# Side-chain requirements of a minibinder for a Lactobacillales mobilization protein

The target is a mobilization protein from Lactobacillales, or possibly one domain of it.

Target sequence: MAHLKKNTRGAVPGLAVHFERKTDHHTNKEIDVSKTYLNQELLADGSDMLSRFNARLNDVYCMQRDDVKALATWIVTLPEELAEAPYEQQSAFFEETTNFLNERYGQENTVAAVMHYDETTPHLHYAFVPVVFDNKKSRYKVSAKEVLTRHDLQTFHDDLDQDLKRCCYNDQ

Starting minibinder sequence: SSEAEKQARIASLKAELQPLIKLQIALRQGRRELAKSDEASDEALAEYDTARSASVKEFDRLPAELEKVLAQ

Modelled complex:
């Protein structure tokens, strides 16, 4: 199961704290801190979510209004058939999901891909800046509306399922 | 036996697990990149699979040990 959320610039620092577990106080009472060591960032560049977000926004056009949806997040939950699988197989599912999302939305737009195992069900937080090329202005711009269309959302689950059937389960 | 020794053991086990997680990710990524290249061969891909299997075996041992320590 996967859920999309759209976020303003103002929400990004709080999301980064949550994704990266940067505080001892968790508002989510269901966090099991004994499992937090299993969490892993999949982007291997030594940076953090907020730095990546600011860097991408500096490279593309984004309107300055506070209500612009400048960050999109997918939450992808571990499928039921993998619930009893070894950690390595569960991790491989999230890694291939990240590869799929990078191809779908552009790897240069990705600002976080964090696996969480310390809540009720393992899940992936995938965060990206929704960027599209503006043919009239000949520049890249932020537009959640133009990236996250009805067609994109309606085809998402089937496209992901097809990608996973080719890749994830055969590499174990 | 003391609480301090238990917490030190837990921290040590967690510290052993993190490099294994990162290694498994790196081996999967390396295998994916090799499979796309002109240099892919069954033998070269099998070297990644062997290294990944060894890392998975060691990883599977450590979480069981951690659960035993936490149950004490």
């Amino acid at each position: 199961m996967a859920h999309l959320k759209k976020n303003t610039r103002g929400a990004v620092p709080g999301l980064a704290v949550h994704f990266e577990r940067k505080t001892d106080h968790h508002t989510n009472k269901e966090i099991d801190v004994s499992k937090t060591y299993l969490n892993q960032e999949l982007l291997a560049d030594g940076s953090d979510m907020l730095s990546r977000f600011n860097a991408r926004l500096n490279d593309v056009y984004c309107m300055q209004r506070d209500d612009v949806k400048a960050l999109a997040t997918w939450i992808v939950t571990l499928p039921e058939e993998l619930a009893e699988a070894p950690y390595e197989q569960q991790s491989a599912f999230f890694e291939e999901t990240t590869n799929f999302l990078n191809e779908r939305y552009g790897q240069e737009n990705t600002v976080a891909a964090v696996m969480h195992y310390d809540e009720t069900t393992p899940h992936l937080h995938y965060a990206f800046v929704p960027v599209v090329f503006d043919n009239k202005k000949s520049r890249y711009k932020v537009s959640a509306k133009e990236v996250l269309t009805r067609h994109d959302l309606q085809t998402f689950h089937d496209d992901l399922d097809q990608d996973l059937k080719r890749c994830c389960y055969n590499d174990q | 036996s003391s609480e301090a020794e238990k917490q030190a053991r837990i921290a040590s086990l967690k510290a052993e697990l993190q490099p294994l997680i990162k290694l498994q990710i790196a081996l999967r990524q390396g295998r994916r990149e090799l499979a796309k290249s002109d240099e892919a061969s069954d033998e070269a891909l099998a070297e990644y699979d062997t290294a990944r299997s060894a890392s998975v075996k060691e990883f599977d041992r450590l979480p069981a040990e951690l659960e035993k320590v936490l149950a004490q």

All structures and binding effects described here come from prediction, and none has been measured.

## 1. Arg28 to Met and Ser41 to Thr

Mutating binder Arg28 to Met and Ser41 to Thr is predicted to improve binding. Arg28, in the first helix, forms salt bridges with target Glu88 and Glu95 and a hydrogen bond with Ser91. Methionine gives these up but still packs against Ala92 and Glu95. The binder's Arg32 now pairs with Glu95 and hydrogen bonds to Asn99, while its Gln29 settles against Glu95, so a flexible nonpolar chain may suffice where a neighbour can take over the charge pairing. Loop position 41 makes no lasting contact before or after, although its contribution cannot be separated. The double mutant becomes the template, the best design so far and the basis of the next step.

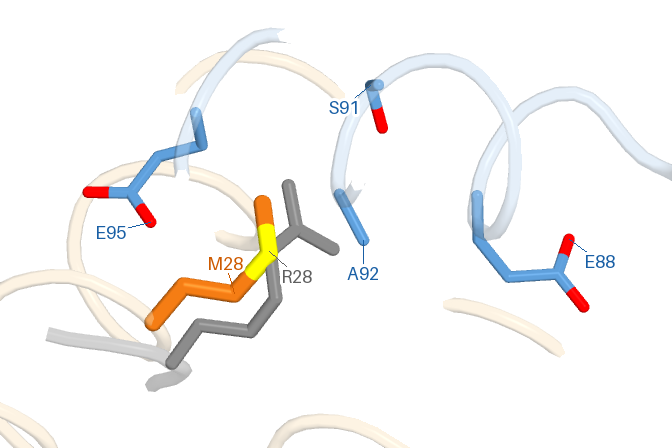
Arg28 to Met beside target Glu88, Ser91, Ala92 and Glu95, with the old side chain gray, the new one orange and target residues blue. Dashes in these pictures mark polar contacts in a single prediction; the text counts only contacts that most of the models share.

## 2. Met28 to Phe and Val56 to Phe

With binder Met28 and Val56 both changed to Phe, predicted binding is much weaker, and the complex cannot be modelled reliably. In the template, Met28 lies against target Ala92 and Glu95, and Val56, in the second helix, against Glu88. Rigid rings may be too bulky to sit so near the target helix, but either mutation could be responsible. Neither is kept.

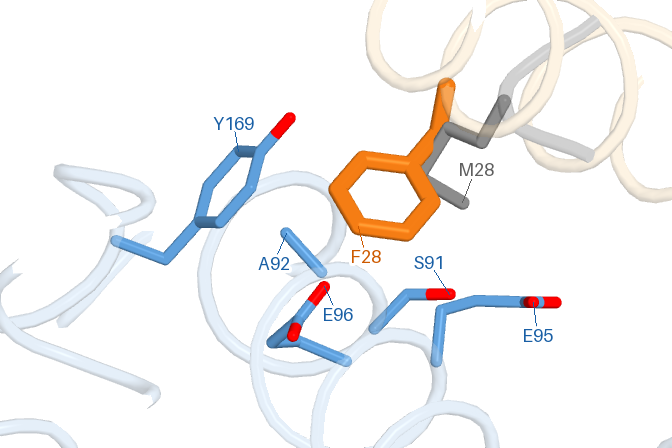
Met28 to Phe, with target Ser91, Ala92, Glu95 and Glu96.

## 3. Pro63 to His

Changing binder Pro63 to His is predicted to improve binding greatly. The proline makes no steady contact, and the histidine only grazes target Tyr37, which hardly explains so large an effect. Proline lacks the amide hydrogen needed for helical hydrogen bonding, so its removal may regularize the second helix between Phe59 and Leu66, both of which contact the target. His63 joins the template.

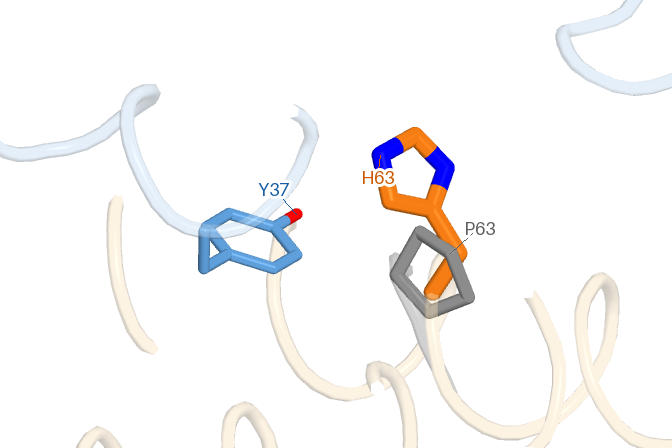
Pro63 to His, with target Tyr37.

## 4. Lys22 to Ile and Ile25 to Leu

The binder carrying Lys22 to Ile and Ile25 to Leu is predicted to bind far more weakly, with no trustworthy placement on the target. Lys22 only brushes target Gln40 in the template, whereas Ile25 packs against Gln40 and Leu42. Leucine branches further from the backbone than isoleucine and may fit this loop less well, though losing the polar lysine could also matter. The template is unchanged.

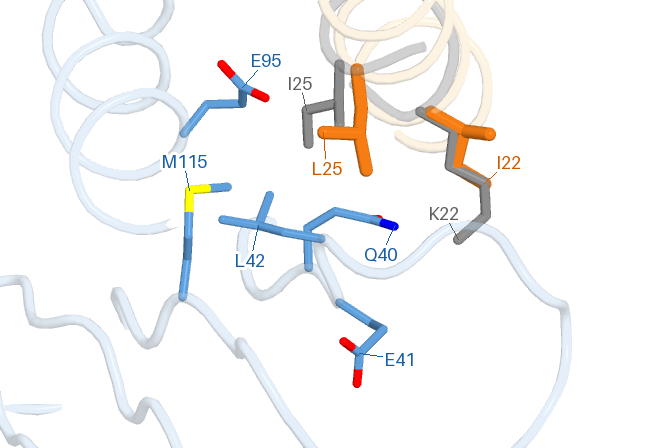
Ile25 to Leu and Lys22 to Ile, laid onto the earlier design's pose, near target Gln40, Glu41 and Leu42.

## 5. Leu17 to Phe and Arg32 to Trp

Binder mutations Leu17 to Phe and Arg32 to Trp are together predicted to be strongly deleterious, leaving the binding mode uncertain. Leu17 rests on target Tyr37, and Arg32 forms salt bridges with Glu95 and Glu96 and a hydrogen bond with Asn99. Tryptophan cannot balance these carboxylates, a plausible cause, although the larger ring at position 17 may add to the loss. Both mutations are dropped.

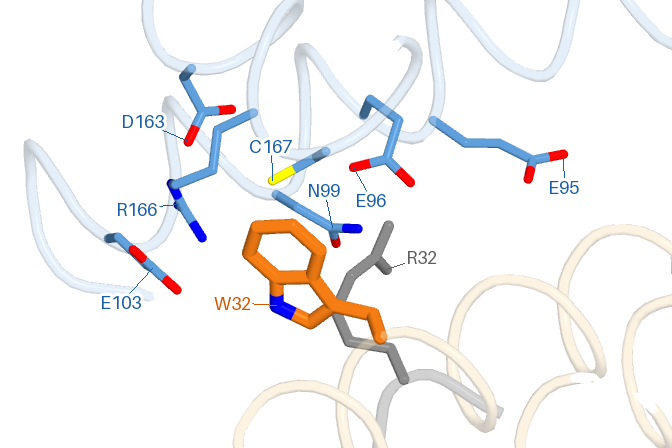
Arg32 to Trp, with target Glu95, Glu96, Asn99 and Glu103.

## 6. Ile21 to Val and Arg32 to His

Predicted binding falls sharply when binder Ile21 becomes Val and Arg32 becomes His, and no dependable complex emerges. Ile21 nestles among target Leu38, Gln40 and Tyr87, a space that valine would fill less completely. Histidine is shorter than arginine and mostly uncharged at neutral pH, making it an unlikely partner for Glu95 and Glu96. Either deficit could explain the result, and the template stands.

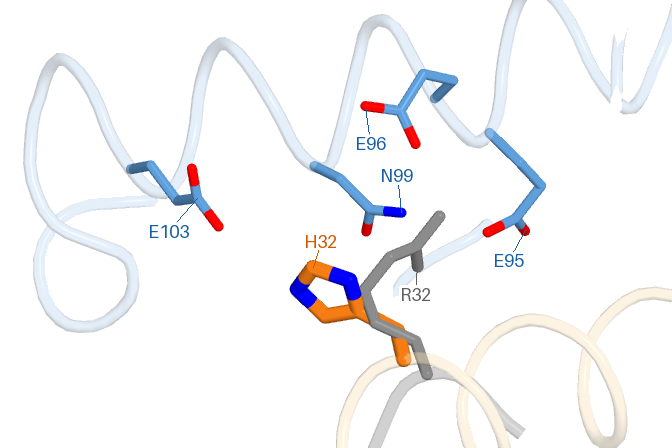
Arg32 to His, with target Glu95, Glu96 and Asn99.

## 7. Lys22 to Tyr and Phe59 to Tyr

Placing Tyr at both binder Lys22 and Phe59 is predicted to impair binding severely, and the variant's position on the target is unresolved. Phe59 packs against target Leu38 and Tyr87, where an added hydroxyl might be buried without a partner. Position 22 meanwhile trades a flexible chain at the edge of Gln40 for a bulky ring. The two effects cannot be distinguished, and neither mutation is retained.

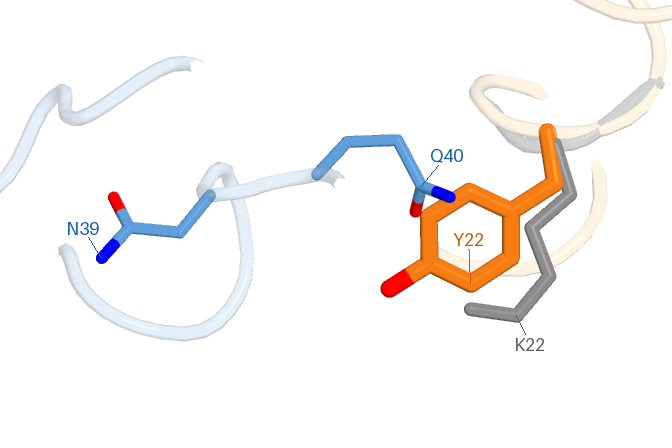
Lys22 to Tyr, laid onto the earlier design's pose, with target Asn39 and Gln40.

## 8. Leu70 to Gln

Mutating binder Leu70 to Gln is predicted to be neutral. The position lies near the end of the second helix, and neither side chain maintains contact with the target, which is consistent with its tolerance of a polar residue. The template keeps leucine.

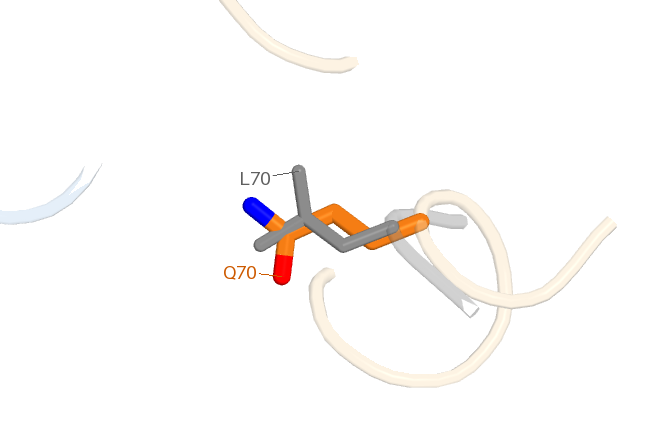
Leu70 to Gln, with no target residue near enough to be drawn.

## 9. Val56 to Ala and Leu70 to Gln

Combining binder Val56 to Ala with Leu70 to Gln gives a design predicted to bind more tightly. Because Gln70 is neutral alone and here only skims target Ser34, the alanine is the likelier source of the gain. Like valine, it packs against target Glu88, but its smaller size may let that glutamate settle differently. The binder's Gln24 and Arg52 now pack against Glu88, Arg52 recovers the salt bridge it has in the starting design, and Asp60 no longer holds a like charge nearby. Alanine also favors helices more than valine does. Both mutations enter the template.

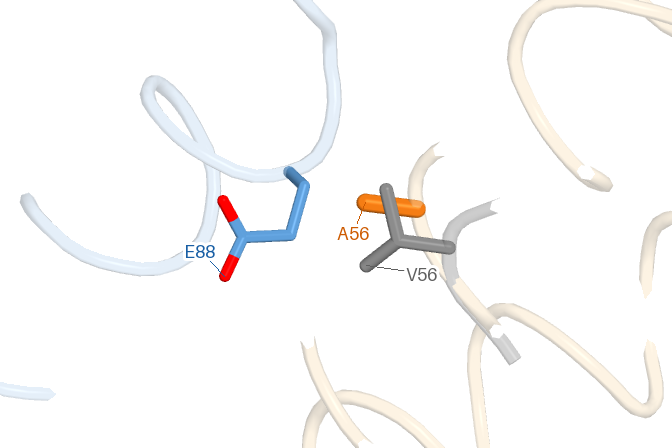
Val56 to Ala, with target Glu88.

## 10. Lys36 to Thr and Ala56 to Gln

The binder with Lys36 to Thr and Ala56 to Gln is predicted to bind worse. Thr36 loses the lysine's marginal contact with target Glu103. Gln56 still lies against target Glu88, but the binder's Arg52 stops packing there, and its Lys22 loses a hydrogen bond that the template makes to Gln40. Extra packing by binder Met28 and Phe59 apparently does not compensate. A preference for a small residue at 56 would fit steps 2 and 9 as well, though none of these steps changes that position alone. The template is retained.

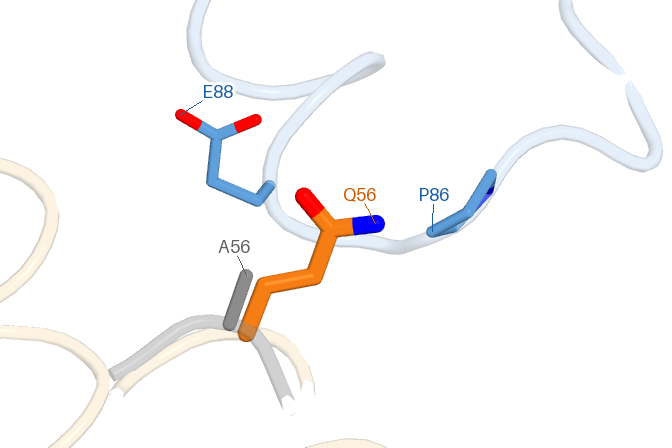
Ala56 to Gln, with target Pro86 and Glu88.

## 11. Arg32 to Lys and Leu66 to Tyr

Changing binder Arg32 to Lys and Leu66 to Tyr is predicted to be highly deleterious. Lys32 contacts and hydrogen bonds to target Asn99, but the salt bridges with Glu95 and Glu96 disappear, suggesting that arginine's broad guanidinium group matters beyond its charge. Tyr66 preserves packing on target Tyr37 and adds a hydrogen bond to the Ser34 backbone. Binder Gln29 and His63 also gain hydrogen bonds, while Gln18 and Lys22 lose theirs. New polar contacts thus need not improve a design, and both mutations are discarded.

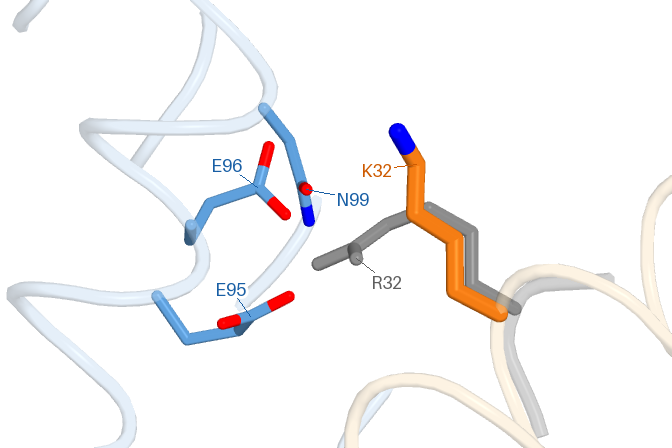
Arg32 to Lys, with target Glu95, Glu96 and Asn99.

## 12. Ile25 to Pro and Arg52 to Glu

Predicted binding is far weaker after binder Ile25 is changed to Pro and Arg52 to Glu. Pro25 still reaches target Leu42 and also touches Gln40, but it may distort the first helix, as binder Lys22 and Gln29 lose their hydrogen bonds to that same loop. Glu52 abandons the salt bridge and packing with target Glu88, and the binder's Asp60 again lies close to this glutamate. Helix strain and charge repulsion are both plausible causes, and the template stays as it is.

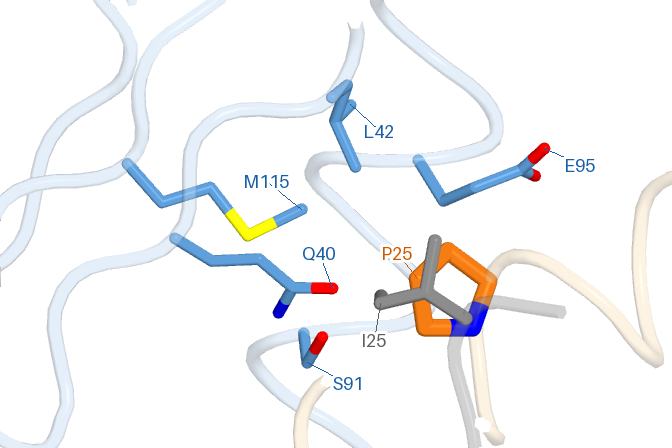
Ile25 to Pro, with target Gln40, Leu42 and Met115.

## 13. Lys22 to Tyr, Gln29 to Asn and Leu66 to Phe

Binder mutations Lys22 to Tyr, Gln29 to Asn and Leu66 to Phe are predicted to impair binding greatly, yielding no credible complex. In the template, Lys22 hydrogen bonds to target Gln40, Leu66 packs on Tyr37, and Gln29 hydrogen bonds to the Leu42 backbone while lying against Glu95. Asparagine may be too short to span those partners. Tyr22 and an aromatic residue at 66 also appear in earlier unfavorable combinations, so no single cause can be assigned. None is carried forward.

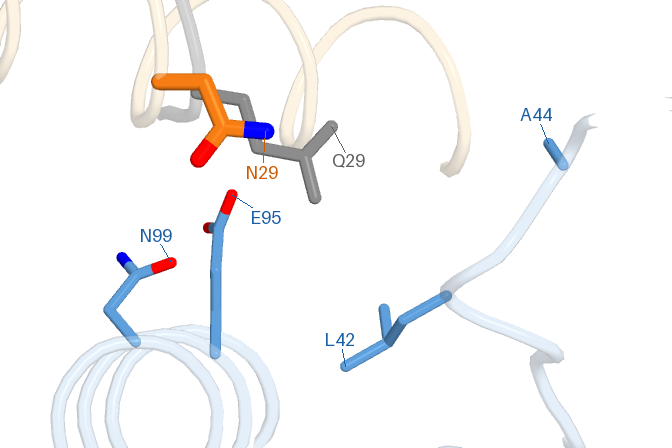
Gln29 to Asn, with target Leu42, Ala44, Glu95 and Asn99.

## 14. Lys14 to Ile, Gln24 to Ile and Glu47 to Arg

Binder mutations Lys14 to Ile, Gln24 to Ile and Glu47 to Arg are together predicted to be beneficial. Ile14 keeps the contact with target Tyr37 and Ile24 that with Glu88, each offering a nonpolar surface that may suit the tyrosine ring or the glutamate's aliphatic stem. The binder's Phe59 also regains packing on Leu38. Position 47 stays clear of the target, although a positive charge could complement the acidic surface from a distance. All three join the template, with their separate contributions unknown.

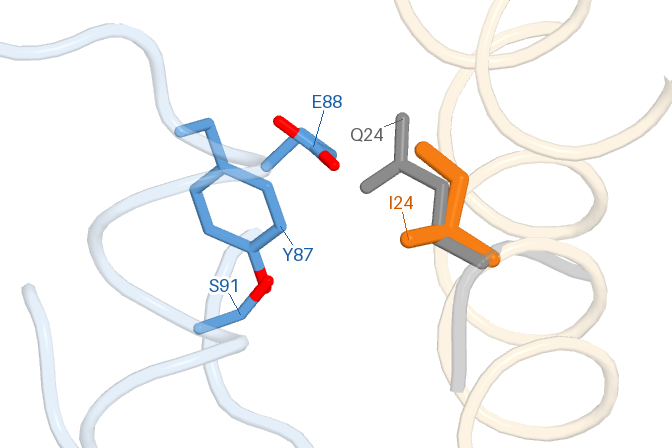
Gln24 to Ile, with target Tyr87, Glu88 and Ser91.

## 15. Gln29 to Leu, Arg32 to Gln and Arg52 to Phe

With Gln29 to Leu, Arg32 to Gln and Arg52 to Phe, the binder is predicted to bind much worse, and its orientation becomes uncertain. Leucine's side chain cannot hydrogen bond to the target's Leu42 backbone, and neither replacement for arginine can form the salt bridges to Glu95, Glu96 or Glu88. Losing these polar anchors together probably explains the result. The template is unaltered.

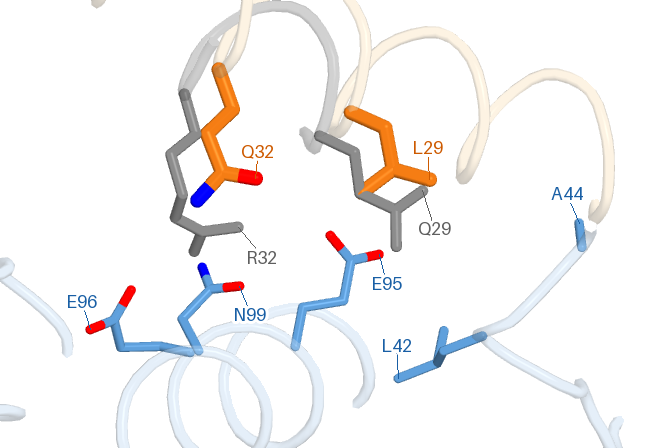
Arg32 to Gln and Gln29 to Leu, with target Leu42, Glu95, Glu96 and Asn99.

## 16. Leu17 to Pro and His63 to Ile

Mutating binder Leu17 to Pro and His63 to Ile is predicted to weaken binding greatly, with no reliable model of the complex. Leu17 packs on target Tyr37, whereas His63 only lightly meets Tyr37 and Leu38. A proline may disrupt the first helix at a contact point, in keeping with steps 3 and 12, but an effect of Ile63 cannot be excluded. Neither mutation is adopted.

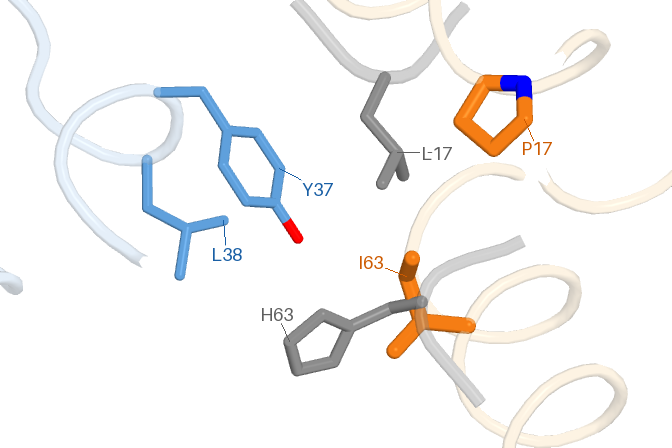
His63 to Ile and Leu17 to Pro, with target Tyr37 and Leu38.

## The final design and the preferences of the target

The template from step 14 is the best design overall. It carries Ile14, Ile24, Met28, Thr41, Arg47, Ala56, His63 and Gln70, is predicted to bind far more tightly than the starting design, and has a confidently modelled interface.

Final minibinder sequence: SSEAEKQARIASLIAELQPLIKLIIALMQGRRELAKSDEATDEALARYDTARSASAKEFDRLHAELEKVQAQ

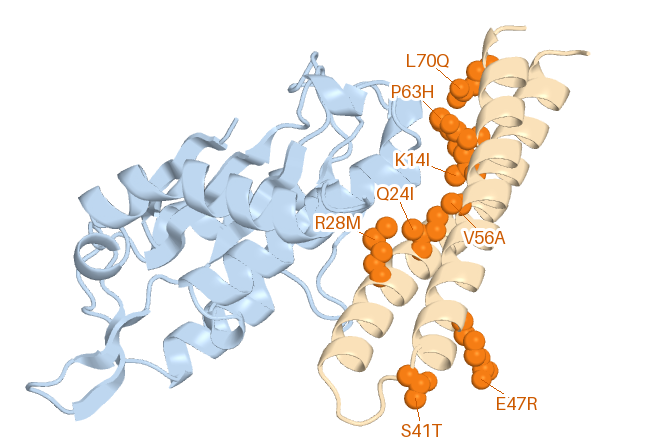
The final complex, with the target pale blue, the binder pale orange and side chains that differ from the start as orange spheres.

The predictions favor largely nonpolar packing over one part of the target. Binder Ile14, Leu17, Gln18 and Leu66 gather around target Tyr37, Ile21 and Phe59 cover Leu38 and Tyr87, and Ile25 meets Leu42, whose backbone takes a hydrogen bond from binder Gln29.

Along the target's acidic helix, they favor arginine at binder position 32 for Glu95, Glu96 and Asn99, and at 52 for Glu88. Not every residue facing a glutamate needs a charge: flexible Met28 lies across target Ser91, Ala92 and Glu95, while Ile24 and a small residue at 56 pack against Glu88.

The predictions disfavor proline in the contacting helices, new aromatic bulk at the interface, negative charge near target Glu88 and replacement of binder Arg32, even by lysine. Most of these preferences are inferred from combined mutations, and only the predicted benefit of replacing Pro63 and the tolerance at position 70 rest on single changes.